# Tuning a nanobody against a peptidase C51 domain-containing protein

The target is a peptidase C51 domain-containing protein, possibly just one domain of it: MVNAPTGPMLATTRLTCQHTTWMGDARTWPSSARSAGGWTVSSQPRVPSIIVIQPGYQGCGATGHVAVVERINGDGSVYTSNWNYEFNGKGGLYTTSYGNFNTGSGVSFIWK

The starting nanobody, numbered sequentially rather than by an antibody scheme: QVQLVESGGGLVQAGGSLRLSCAASGFTGDVWRMEWYRQAPGKEREGVALIDASGHGTRYADSVKGRFTISRDNAKNTVYLQMNSLKPEDTAVYYCNVLILSDTLTLYAYWGQGTQVTVSA

Here is the predicted structure of the unmutated complex.
Amino acid sequence: MVNAPTGPMLATTRLTCQHTTWMGDARTWPSSARSAGGWTVSSQPRVPSIIVIQPGYQGCGATGHVAVVERINGDGSVYTSNWNYEFNGKGGLYTTSYGNFNTGSGVSFIWK
Amino acid sequence: QVQLVESGGGLVQAGGSLRLSCAASGFTGDVWRMEWYRQAPGKEREGVALIDASGHGTRYADSVKGRFTISRDNAKNTVYLQMNSLKPEDTAVYYCNVLILSDTLTLYAYWGQGTQVTVSA
């Protein structure tokens, strides 16, 4: 919902994941946030926050994945907006897609 | 309006040094990551060095480790690339790439126009 005039921008915030071999690994974002100061890194989900999924968890490749948490679902998973990520045949390169991720192992949340 | 001002390129003899600068202005939010890329004629653009928001998390291409140093001045939103022991194979157009993370968690990537570095034998 990046273009909807009635939706809040926070609910449709796009996050570009730079997951080429050079453009930086999503997996390093929690370390960067801890070191920079002024950011919170937590195992607990929040809205809005950046979810970081480490390599090898939830199907994420060698660079990991970052996305924006849009809501926390009733089962404790999080509904996210994603850039360059495919859910159920939708999304992919240079597009925004929406989908759920679990909390728990290999997962961190970052906010200011 | 975001602006990137790159400087410091030029012609230098092999073994010499250059310092590149890239200053970012005209934005709101935090500079999350600053990066240098290069592109030699007929080749793909490649990453050279990056520095994270803390100023301490750095990464270098294997071909430049030990010779190049990236640093940043957060007060000026400026990234530097100190290039020592330059070789003819370092000849390329060098591009600054700045990643800005807004308060609404939107990530924006901006590219500079490039600055030519030429290393003569």

Every structure and binding outcome here is predicted by computation, and none is measured.

## Candidate 1: L105S

We begin with L105S, and predicted binding worsens sharply. In the starting design, Leu105 in the binder's CDR3 loop nestles against the target's Trp39, Pro48, Ser49, Ile50 and Val68, a mostly hydrophobic patch.

Serine is short and polar, so it probably leaves this patch uncovered while offering a hydroxyl that is costly to bury. The variant cannot be placed reliably on the target, and the starting sequence remains the working design.

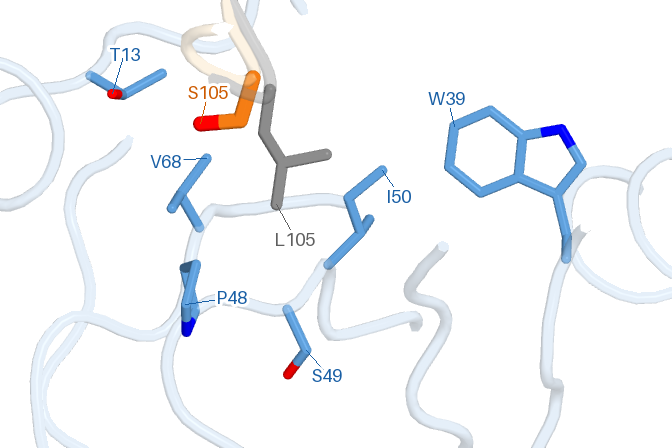
L105S laid onto the earlier pose, with the old side chain gray, the new one orange and target residues, including Trp39, Pro48, Ser49, Ile50 and Val68, blue. In every panel, a dashed line is a polar contact in that particular model; the text follows the consensus of the predictions, so the two can differ.

## Candidate 2: D30N

D30N underperforms the working design in the predictions. The binder's Asp30, in CDR1, forms a salt bridge with the target's Lys112. Asparagine has nearly the same shape but no charge, which suggests that the charge is what counts here. The variant's binding geometry is too uncertain to confirm this, and Asp30 stays.

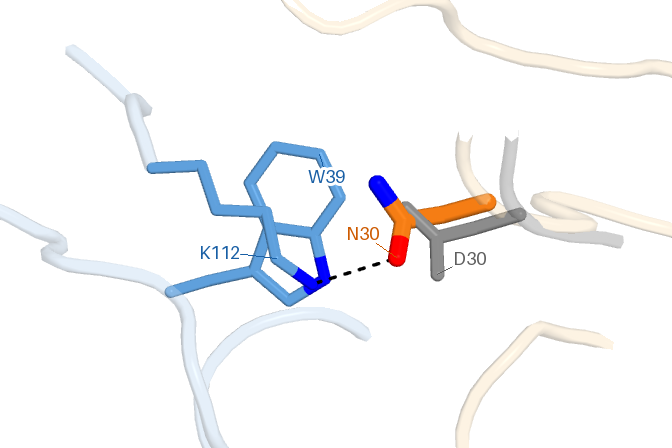
D30N with the target's Trp39 and Lys112.

## Candidate 3: S54N

In the S54N variant, the binder's modelled hold on the target is weaker. Ser54 in CDR2 rests against Ser35 on a target helix. Two small side chains let these surfaces approach closely, and the larger amide of asparagine may not fit between them, though there is no dependable pose in which to check. The substitution is dropped.

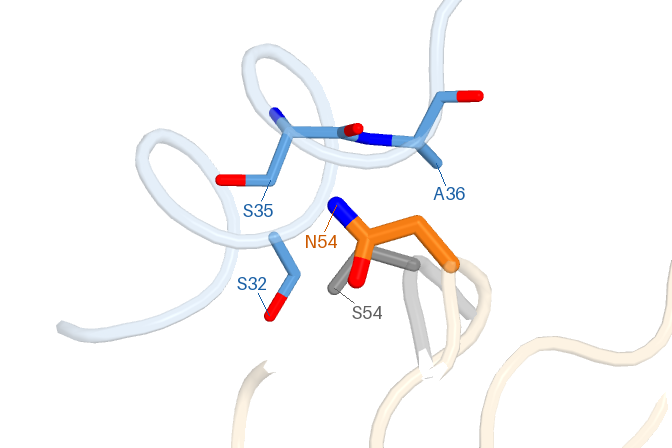
S54N laid onto the earlier pose, with the target's Ser32, Ser35 and Ala36.

## Candidate 4: L107K

With L107K, the binder is predicted to be far looser than the working design. Leu107 in CDR3 lies against the target's Trp29, whose broad ring suits a hydrocarbon partner.

Lysine can sometimes pair well with an aromatic ring, but here it probably brings a charge into a greasy part of the interface, where shedding water is expensive. No convincing complex emerges, and the binder keeps Leu107.

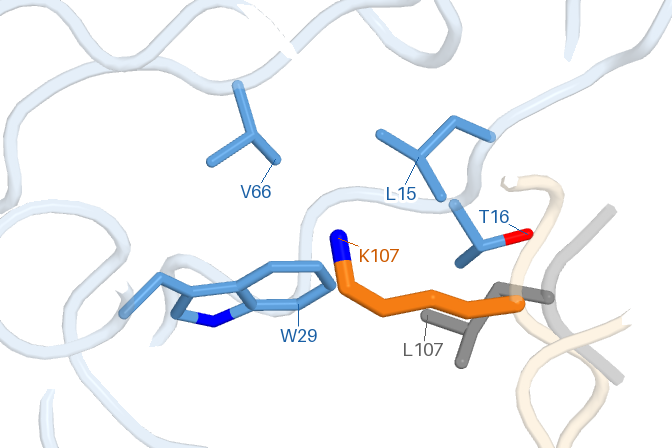
L107K laid onto the earlier pose, with the target's Leu15, Thr16, Trp29 and Val66.

## Candidate 5: A53I

By the calculations, A53I appears to boost binding. The binder's Ala53, in CDR2, only grazes the target's Ala36. Isoleucine reaches farther, making contact with the target's Ser32, Ala36 and Trp39, and likely fills space that a lone methyl group leaves open.

The pose also shifts, bringing the binder's Asp30 against the target's Trp39 and the binder's Leu99 against the target's Trp29, so some of the benefit may be indirect. A53I enters the working design.

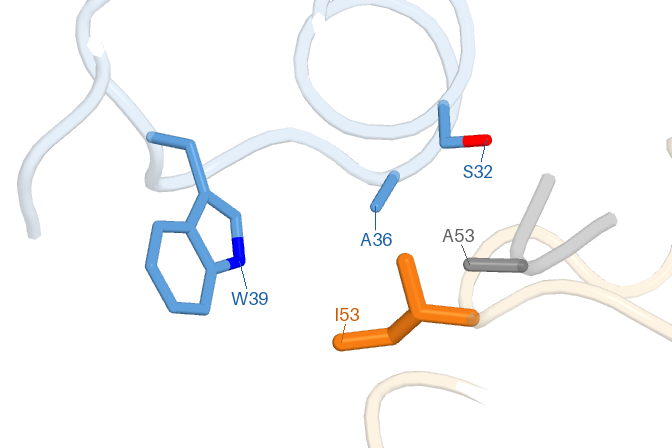
A53I with the target's Ser32, Ala36 and Trp39.

## Candidate 6: L105M

Placed in the working design, L105M seems favorable to predicted binding. In the current pose, the binder's Leu105 touches the target's Pro48, Ser49 and Trp111. Methionine keeps all three and adds the target's Trp39. The binder shifts too, and its Leu107 picks up the target's Ile50.

Methionine is hydrophobic like leucine, but longer and more flexible, which plausibly lets it reach both tryptophans at once. L105M is carried forward alongside A53I.

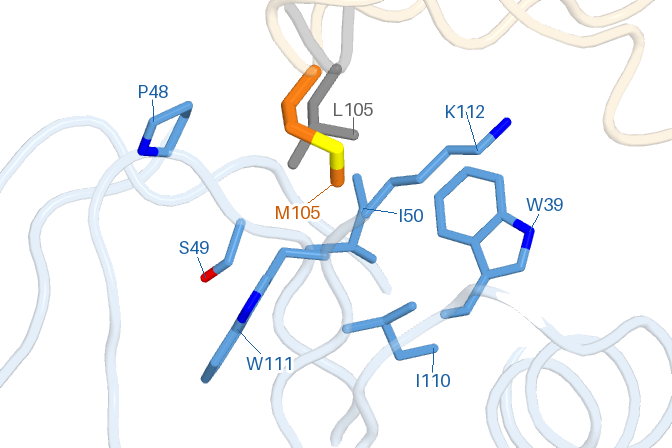
L105M with the target's Trp39, Pro48, Ser49, Ile50 and Trp111.

## Candidate 7: M105A

Next comes M105A, and computed binding worsens. At this CDR3 position, alanine still meets the target's Pro48 and Ser49 but loses Trp39 and Trp111. As the pose moves, the binder's Leu107 also parts from the target's Val68.

The binder's Arg59 gains a hydrogen bond to the backbone of the target's Met23, apparently too little to compensate. Together with the serine result, this suggests that position 105 needs a sizeable nonpolar side chain. Met105 stays.

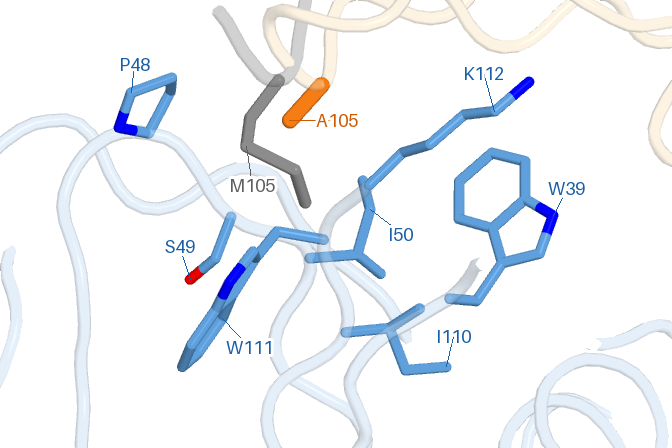
M105A with the target's Trp39, Pro48, Ser49, Ile50 and Trp111.

## Candidate 8: L101I

L101I outperforms the working design in predicted binding. Leucine and isoleucine at this CDR3 position both press against the target's Trp39 and Ile50, so the contacts alone do not explain the gain.

The two residues are isomers, with isoleucine branching closer to the backbone. That might give a snugger fit or a steadier loop. The working design now carries A53I, L101I and L105M.

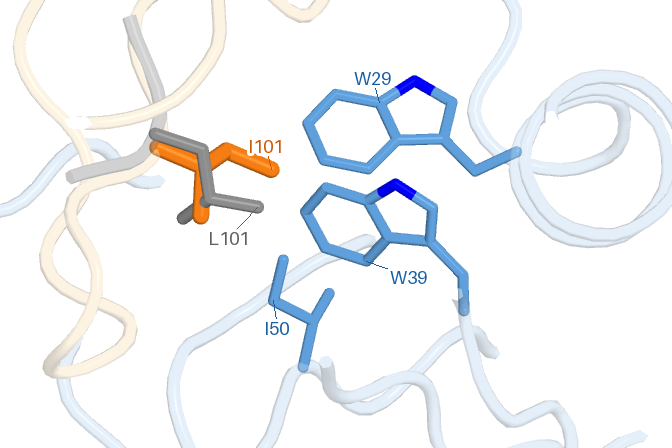
L101I, with the old binder laid onto the new pose, beside the target's Trp29, Trp39 and Ile50.

## Candidate 9: I53A

In the I53A variant, the binder's grip is predicted to be weaker. Returning to alanine gives up this CDR2 residue's packing against the target's Ser32, Ala36 and Trp39, leaving only a faint touch on Ala36, and the pose shifts. The larger side chain evidently still matters after the two CDR3 substitutions, so Ile53 is retained.

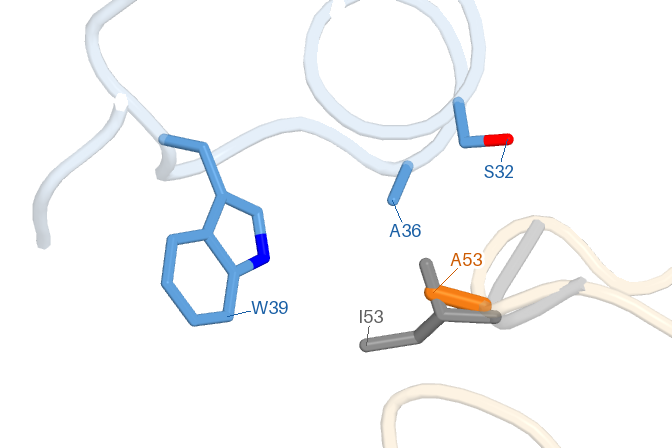
I53A with the target's Ser32, Ala36 and Trp39.

## Candidate 10: Y108N

With Y108N, expected binding is on par with the working design. Tyr108 in CDR3 only brushes the target's Trp83. In a shifted pose, asparagine instead lies against the target's Asn3 and forms a hydrogen bond with it.

A new hydrogen bond need not be a net gain, since both partners give up bonds to water to make it, and that may be the case here. Tyr108 stays.

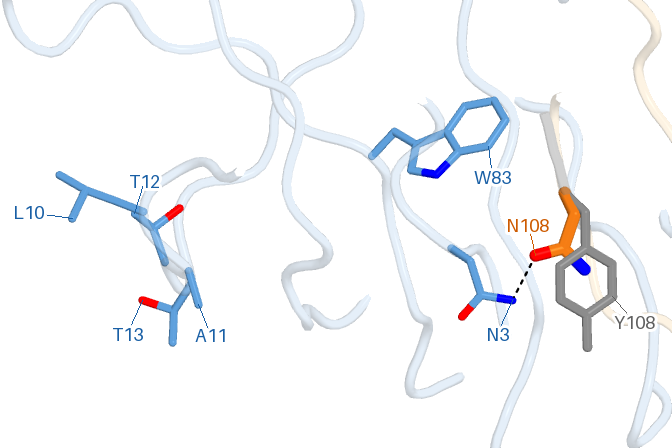
Y108N with target residues including Asn3, Thr13 and Trp83.

## Candidate 11: G47A

According to the predictions, G47A appears neutral. The added methyl turns this framework position's marginal contact with the target's Trp22 into proper packing. Meanwhile, the binder's Leu107 loses contact with the target's Trp29. The two changes may offset each other, or both may be minor, and the working design keeps Gly47.

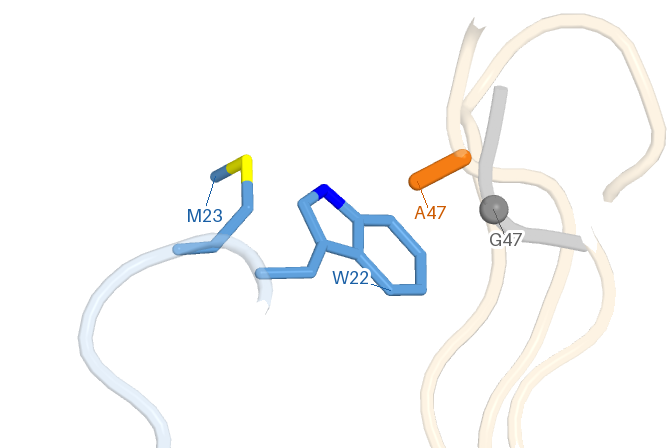
G47A with the target's Trp22 and Met23.

## Candidate 12: I101F

Introduced into the working design, I101F seems strongly unfavorable to modelled binding. Like the binder's Ile101, phenylalanine contacts the target's Trp39 and Ile50, and it reaches Trp29 as well. But the pose shifts, and the binder's Met105 and Leu107 both come away from the target's Ile50.

A likely reading is that the rigid ring is too bulky and displaces its CDR3 neighbors. One residue can gain a partner while the loop as a whole fits less well. Ile101 is kept.

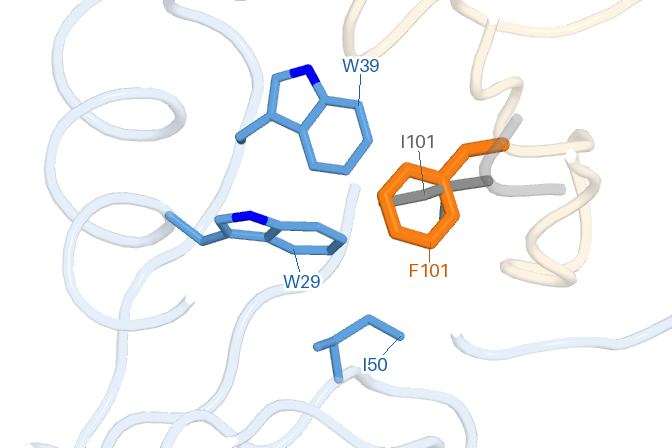
I101F with the target's Trp29, Trp39 and Ile50.

## Candidate 13: L99P

The substitution here is L99P, and predicted binding falls steeply. Leu99, near the start of CDR3, leans on the target's Trp29, whereas the proline variant has no trustworthy placement on the target.

Proline shortens the side chain's reach, restricts the backbone and removes a backbone hydrogen bond donor. It may therefore distort the loop that presents the binder's Ile101, Met105 and Leu107, although this candidate cannot separate that effect from the lost packing. Leu99 remains.

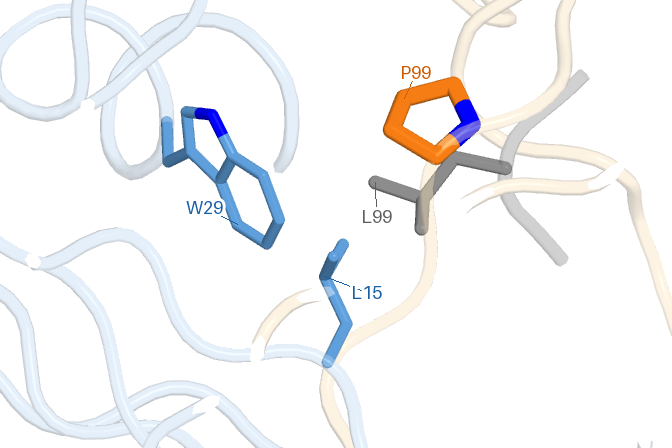
L99P laid onto the earlier pose, with the target's Leu15 and Trp29.

## Candidate 14: V48T

V48T leaves the binder about as tight as the working design in the predictions. The framework's Val48 skims the target's Trp22, and threonine makes similarly light contact with the target's Trp22 and Met23. Exchanging a methyl for a hydroxyl preserves the shape and probably matters little at such a peripheral site. The substitution is not adopted.

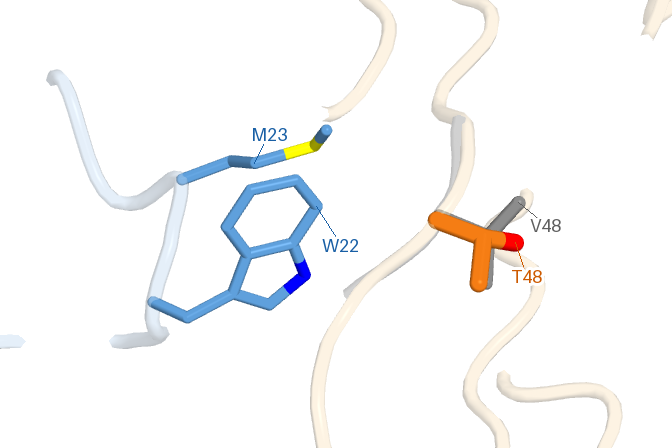
V48T with the target's Trp22 and Met23.

## Candidate 15: E46L

As computed, E46L appears to have little effect on binding. Neither glutamate nor leucine at this framework position makes a lasting contact with the target, so the added hydrophobic surface seems to have no partner. Elsewhere, the binder's Ala109 gains a contact with the target's Tyr94, without evident benefit. Glu46 stays.

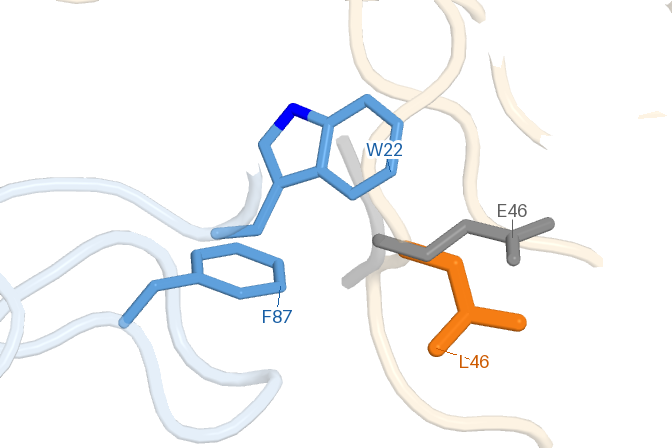
E46L with the target's Trp22 and Phe87.

## Candidate 16: A109P

In the working design, A109P seems inconsequential for predicted binding. Ala109, near the end of CDR3, sits against the target's Trp83. Proline keeps that contact and adds the target's Tyr94, while the binder's Tyr37 picks up the target's Met23.

The contrast with L99P suggests that the backbone here can accommodate proline's ring. The extra contacts bring no clear advantage, though, and Ala109 is retained.

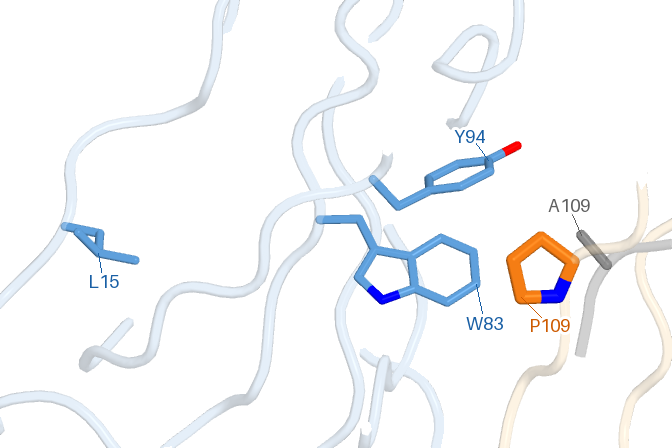
A109P with the target's Leu15, Trp83 and Tyr94.

## Candidate 17: E46S

For E46S, predicted binding holds level. Serine, like glutamate, finds no consistent target partner from this framework position. Elsewhere, the binder's Gln39 gains a hydrogen bond to the backbone of the target's Gly89, and the binder's Ala109 meets the target's Tyr94.

Charged, hydrophobic and small polar residues all fare alike at position 46, which suggests that it contributes little to the interface. The working design is unchanged.

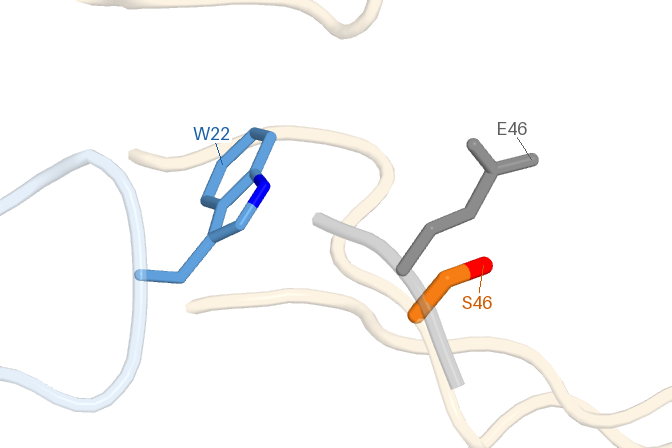
E46S with the target's Trp22.

## The final design and what the target wants

The best design overall combines A53I, L101I and L105M: QVQLVESGGGLVQAGGSLRLSCAASGFTGDVWRMEWYRQAPGKEREGVALIDISGHGTRYADSVKGRFTISRDNAKNTVYLQMNSLKPEDTAVYYCNVLIISDTMTLYAYWGQGTQVTVSA

It is predicted to bind far better than the starting nanobody, and its interface is modelled with moderate confidence.

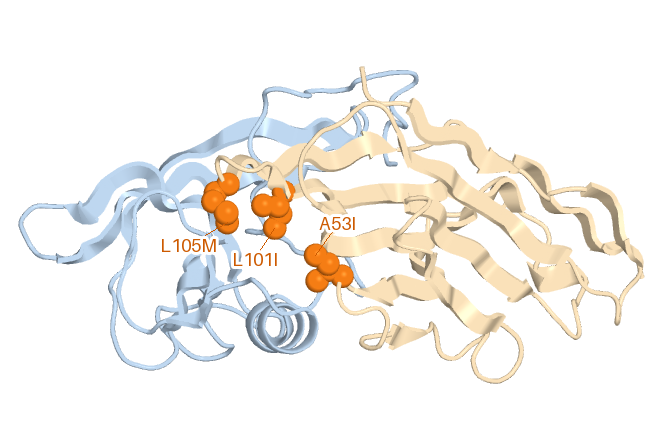
The whole final complex, with the target pale blue, the binder pale orange and the side chains changed by A53I, L101I and L105M as orange spheres.

The predictions favor a CDR3 that lays well-fitted hydrophobic side chains across the target's Trp29, Trp39 and Ile50. The binder's Leu99 and Leu107 cover the first of these, and its Ile101 meets the other two, doing better than leucine and far better than phenylalanine. At binder position 105, long and flexible methionine is the best residue tried, spanning the target's Trp39, Pro48, Ser49, Ile50 and Trp111.

Around that core, the predictions favor isoleucine over alanine at binder position 53, against the target's Ser32, Ala36 and Trp39. They also favor a small serine at 54 and a negative charge at 30 to pair with the target's Lys112. The binder's Trp32 contacts the target's Trp29 and Trp39, and the binder's Asp52 hydrogen-bonds to the target's Ser32, in both the starting and final models, although no candidate tests either.

The substitutions to avoid, as modelled, are a small residue at binder position 105, lysine at 107, a bulky ring at 101, proline at 99 and asparagine at 30 or 54. Those tried at framework positions 46 to 48 and at CDR3 positions 108 and 109 make little difference, even when they add contacts. Every predicted gain comes from adjusting the size or shape of a nonpolar side chain that ends up against the target's Trp39.